Student: How can a binder cover exposed aromatic and methionine side chains while also satisfying the arginines beside them? That is the problem at this site on a transcriptional regulator.

Target: MCCLLDALSETQGEWRHGYDLMKATGLLSGTLYPLLMRMTEQGLVEAEWREPAQPGRPARHAYRLTSAGTALARDLAGSAPGQPFKGALA

Starting minibinder: MSEEEYEILVKLFKEFQEAAEELIRENASSYEEAAELAKEVYEEIAKKVSSNEEAAELFKNNEEWFLDALADVVDEAQEYLEEAEEEEEEEE

Computed backbone of the complex, before any changes:
Amino acid sequence: MCCLLDALSETQGEWRHGYDLMKATGLLSGTLYPLLMRMTEQGLVEAEWREPAQPGRPARHAYRLTSAGTALARDLAGSAPGQPFKGALA
Amino acid sequence: MSEEEYEILVKLFKEFQEAAEELIRENASSYEEAAELAKEVYEEIAKKVSSNEEAAELFKNNEEWFLDALADVVDEAQEYLEEAEEEEEEEE
Repeated sequence: MCCLLDALSETQGEWRHGYDLMKATGLLSGTLYPLLMRMTEQGLVEAEWREPAQPGRPARHAYRLTSAGTALARDLAGSAPGQPFKGALA
Repeated sequence: MSEEEYEILVKLFKEFQEAAEELIRENASSYEEAAELAKEVYEEIAKKVSSNEEAAELFKNNEEWFLDALADVVDEAQEYLEEAEEEEEEEE
């Protein structure tokens, strides 16, 4: 089960910056961003450009599950842990 | 993207994150220095991939993702710097 998918599912409907997701999942940016890219390309995640919460910081995208991503998270929550859903994550 | 293309991107993101984190930790004493160093690593990656047409195209086409990663590395570096400087006030 992908911990990034779980983290995004827990904040369903809320937009999360990559830094927040790094802290929630324990993943470093070098691992996090390729996963987000793959999920976005598959239509499971969407990105929205956001202004920074703190002045002087760069603007960056926030991320959340799409309807398809939410449906996938539900399907995987009903599956045995550790079983890859090969057709959905290619 | 293909599995091969994905593997190339994973390598580039990891190289960026590792190089930027190390360079910032060893050399930056302020947020502005950390941002400049991260930008330099980004440019070094761009130069490195220029000799490989496939990697260069993947890097160029995914620039926005790398810029997000850059911003996160710099924010992470600020935590190091805030721990070293007790005068800087945090904003949530």

Tutor: Binder helix 1 lies against target P34 and R38, while helix 3 sets W65 among target L36, M37 and Y63 and offers acids to target R57 and R60. All structures and effects here are computed, with no experiment to confirm them. Each design is built on the best so far, the reference, and compared with it.

Student: What does D68S+A69M do?

Tutor: Predicted affinity is higher, making this the reference. Binder S68 keeps aspartate's hydrogen bond to the target H61 backbone but loses those to the H61 and Y63 side chains. Binder M69 retains target Y33 and also reaches S29. Either edit could be responsible.

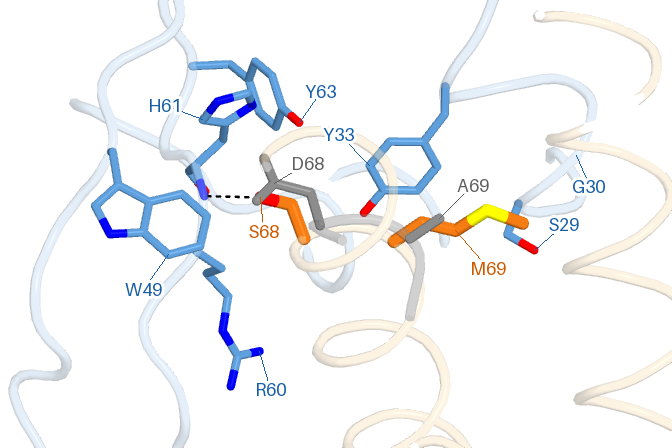
D68S+A69M near target S29, Y33 and H61, with old side chains gray, new ones orange and target residues blue. Throughout, dashed lines are the polar contacts of just the one model drawn; the text follows the consensus of the predictions, so the two can differ.

Student: And Y6K+Q17Y+L67T+D75M?

Tutor: The modelled interaction gets weaker. Binder K6 puts a positive charge near target R38, M75 forfeits the salt bridges to target R57 and R60, and Y17 loses the hydrogen bond to the target G30 backbone. Each is a plausible cost, and the edits are dropped.

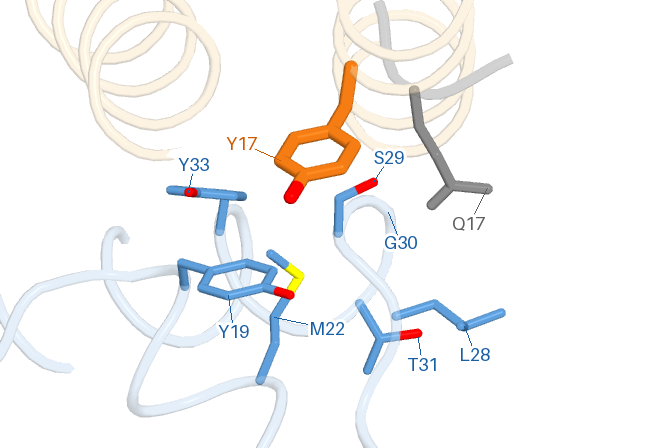
Q17Y near target M22, S29 and G30.

Student: What about K14E+Q17S+E64R+V73I?

Tutor: Predicted affinity is about the same, so the reference stays. Binder position 17 gives up target L28 and G30, and position 64 leaves target H61. New contacts from binder S17, E21 and I73 to target S29 may compensate.

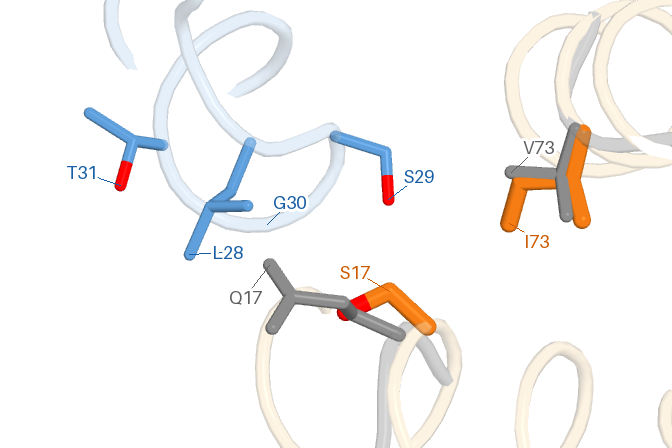
Q17S+V73I near target L28, S29 and G30.

Student: How does Y6I+Y31D+E64Y+S68I fare?

Tutor: It is expected to reduce affinity greatly and is discarded. Binder I68 has no hydroxyl to bond with the target H61 backbone, and D31 loses tyrosine's contact with target R57. Binder E3 also loses its salt bridge to target R38, so the damage may be widespread.

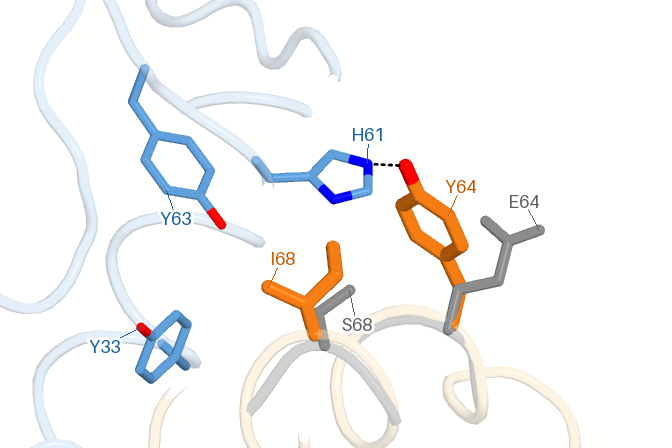
S68I+E64Y near target Y33, H61 and Y63, with the old binder overlaid on the new pose.

Student: What happens with Y6F+F13Y+E64Q+E76N?

Tutor: The predicted effect is neutral, and the reference stands. Binder Y13 touches target Y33, P34 and M37 as phenylalanine does. Binder positions 6 and 64 lose hydrogen bonds but keep their packing, while N76 adds target M22. These conservative swaps seem tolerated together.

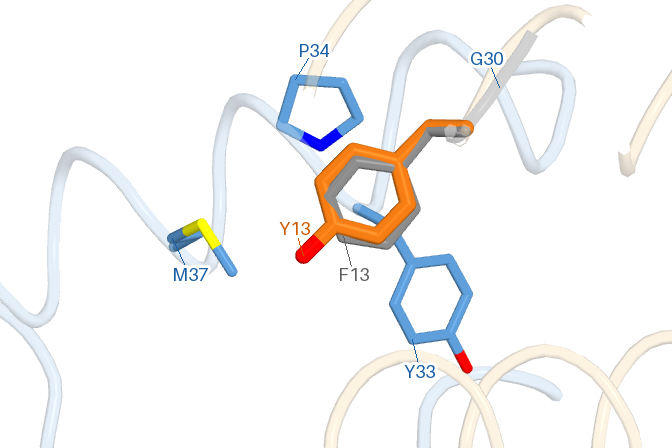
F13Y beside target Y33, P34 and M37.

Student: And E3D+W65M+A71T+E76D?

Tutor: Predicted affinity is lower, so none is kept. The shortened acids retain their partners, but binder M65 loses target T40, A47 and H61 while gaining Y33. Methionine probably covers this broad patch less well than tryptophan's flat rings.

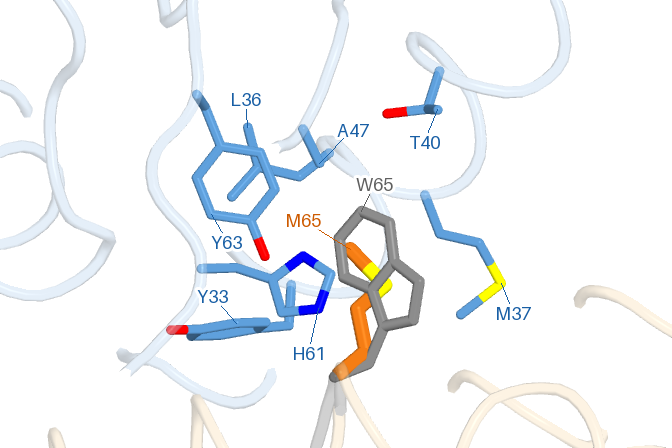
W65M among target L36, M37, T40 and Y63.

Student: What does E64K+E91P change?

Tutor: The modelled interaction is essentially unchanged, as is the reference. Binder K64 still rests on target W49 but drops the hydrogen bond to H61, suggesting that bond is dispensable. Binder position 91 has no lasting target contact either way.

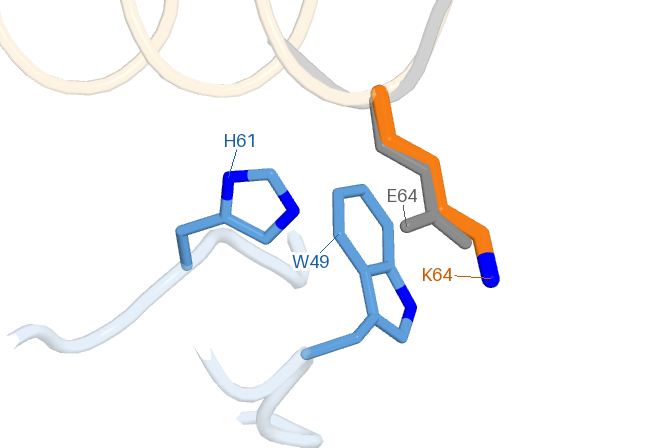
E64K beside target W49 and H61.

Student: What about Y6M+L9M+E64K+E83R?

Tutor: This design is predicted to strengthen binding and becomes the reference. Binder position 6 trades target P34 for M37, which binder position 9 continues to touch. Binder R83 stays outside the interface. Since E64K also appears in a neutral design, flexible methionines fitting around target M37 are a likely explanation, though unproven.

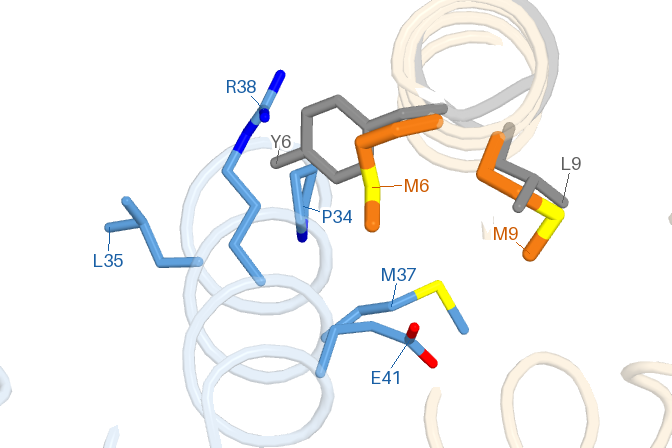
Y6M+L9M near target P34, M37 and R38.

Student: How does V41A+V73I+Q78E compare?

Tutor: The predicted effect is positive, and all three carry forward. At binder position 78, a hydrogen bond to target R57 becomes a salt bridge. Binder I73 only grazes target S29, and A41 makes no stable contact. Charge pairing may explain the gain, but it is not isolated.

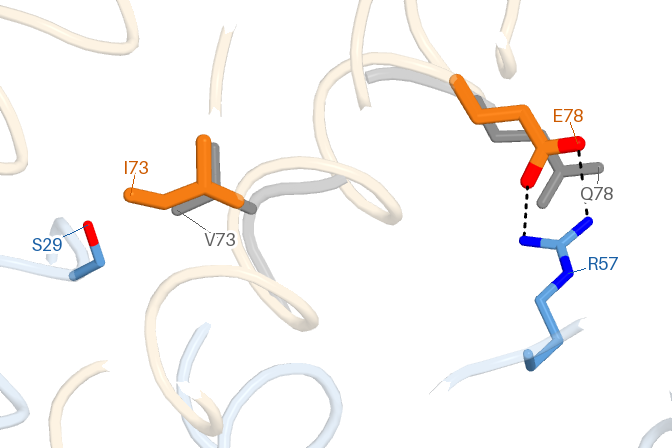
Q78E+V73I with target R57 and S29.

Student: And W65H+M69L?

Tutor: Predicted affinity is far lower, so both are dropped. Binder H65 gains a hydrogen bond to target Y63 but loses Y33, L36, T40 and A47. Binder L69 keeps its packing without the backbone hydrogen bond to target Y33. Shrinking binder W65 again looks costly, although leucine may contribute.

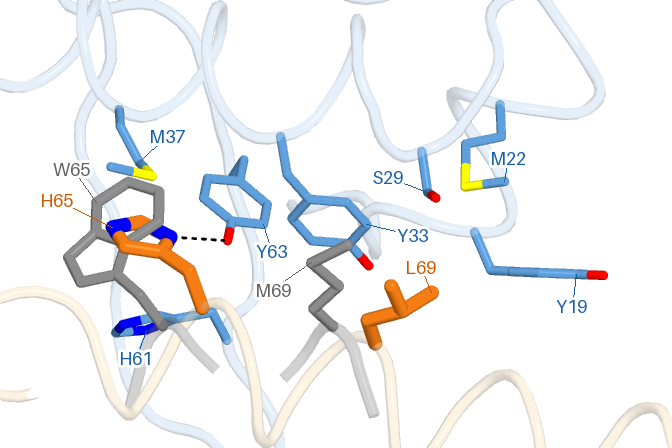
W65H+M69L near target S29, Y33, M37 and Y63.

Student: What follows from M9L+K14E+A35E+A41V?

Tutor: It is predicted to weaken binding, and the reference holds. Binder L9 still meets target M37, E14 still skims target G30, and E35 newly brushes target G56 and P58. These contacts do not explain the decline.

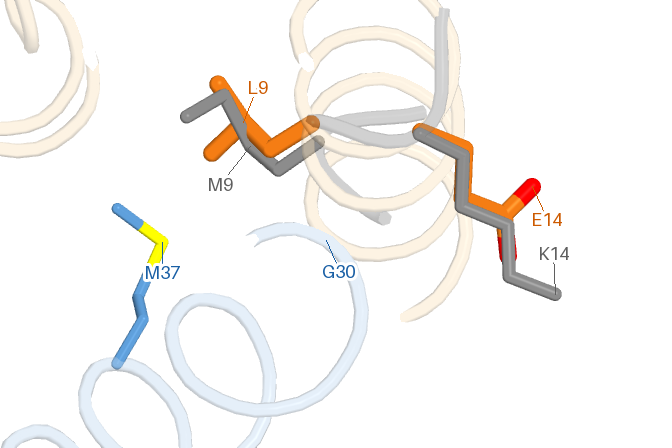
M9L+K14E with target M37 and G30.

Student: What about K14N+Q17L+A71D?

Tutor: The predicted effect is negative, so these are set aside. Binder L17 lacks the amide that hydrogen-bonds to the target G30 backbone, and its packing loosens. That may outweigh the closer contacts of binder N14 with target G30 and binder D71 with target P58 and R60.

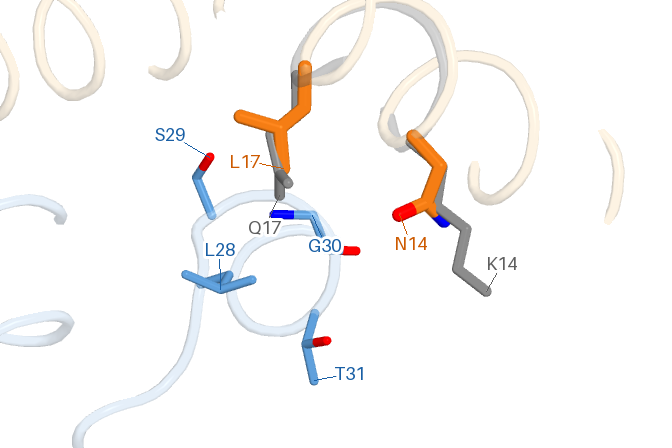
Q17L+K14N near target L28, S29 and G30.

Student: And E7R+A35L+N61L+A84E?

Tutor: It is expected to enhance affinity and becomes the reference. Binder L35 now just reaches target P58, while the other edited positions have no persistent contact before or after. The contacts leave this gain unexplained.

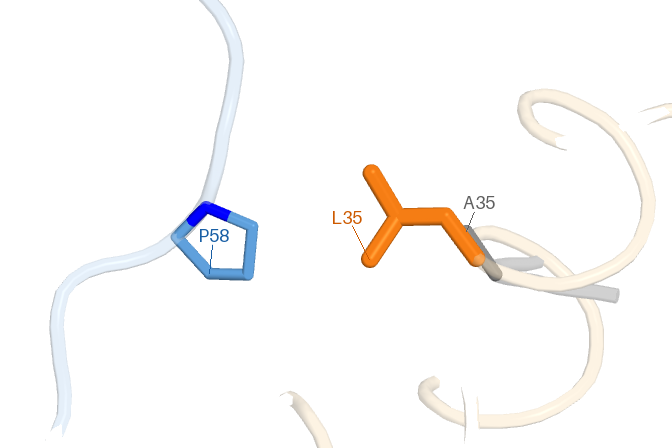
A35L beside target P58.

Student: How does M6L+F13L+M69Q+E79Q do?

Tutor: The modelled interaction gets weaker, and nothing carries forward. Both new leucines lose target M37, and binder Q79 loses the hydrogen bond to target Y19. Binder Q69 adds one to target S29, apparently too little compensation.

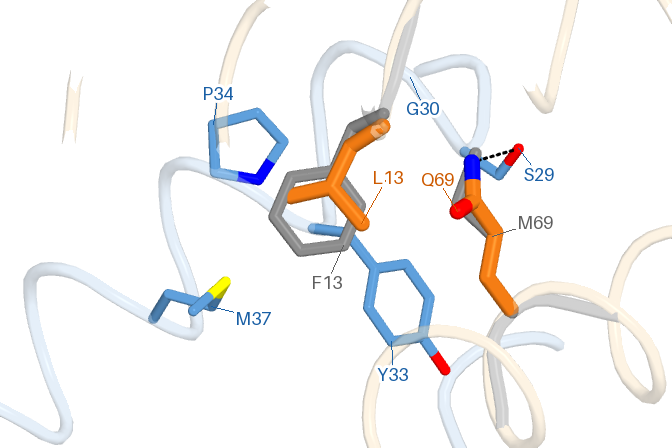
F13L+M69Q near target S29, Y33 and M37.

Student: What does V10M+L35I do?

Tutor: Predicted affinity is much lower, so the reference stays. Binder M10 touches target P34 as valine does, and binder position 35 shifts its faint contact from target P58 to G56. Neither change obviously accounts for so large a loss.

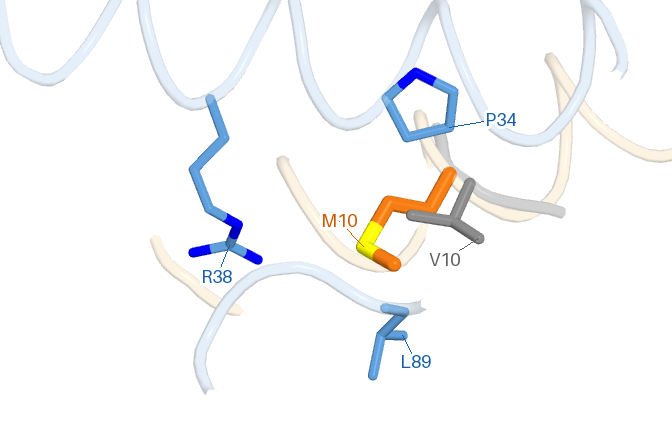
V10M with target P34, R38 and L89.

Student: And K14E+V49I+K64L+M69A?

Tutor: It is predicted to weaken binding sharply and is discarded. Binder A69 no longer reaches target S29, and binder M1 and M6 lose target M37, although binder L64 keeps target W49. Removing methionine's bulk may loosen the fit, but the other edits could share the blame.

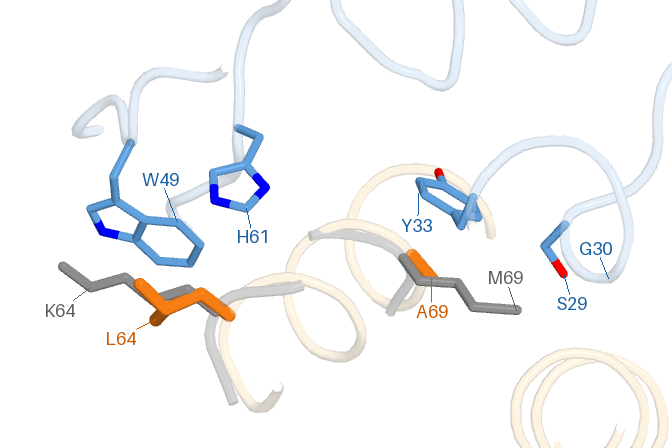
M69A+K64L near target S29, Y33 and W49.

Student: Which design is best overall?

Tutor: The one carrying Y6M+E7R+L9M+A35L+V41A+N61L+E64K+D68S+A69M+V73I+Q78E+E83R+A84E, whose predicted affinity is far higher than the starting design's.

Its sequence: MSEEEMRIMVKLFKEFQEAAEELIRENASSYEEALELAKEAYEEIAKKVSSNEEAAELFKLNEKWFLSMLADIVDEAEEYLEREEEEEEEEE

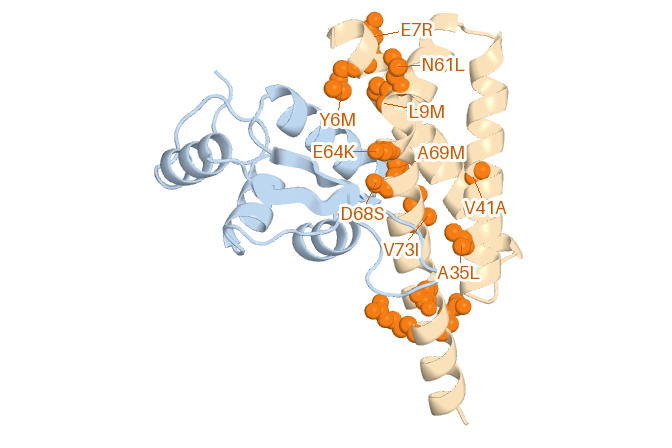
The final complex, with the target pale blue, the binder pale orange and side chains that differ from the start as orange spheres.

Student: So what does this target want from a binder?

Tutor: Because the edits come in groups, preferences at single positions are inferences. The predictions favor broad hydrophobic coverage of target Y33, P34 and M37, supplied by the binder's large W65, an aromatic at 13, compact V10 and methionines at 6, 9 and 69.

Around that core, they favor polar side chains that bond to the target backbone: binder Q17 at target G30, and small S68 at target H61. Binder acids complete the rim, with E3 facing target R38, D72, D75 and E78 facing the target R57 and R60 pair, and E79 bonding to target Y19.

They disfavor designs that shrink binder W65 or M69, put a bulky residue at 68, combine V10M with L35I, remove acids from that rim, or place a positive charge beside target R38.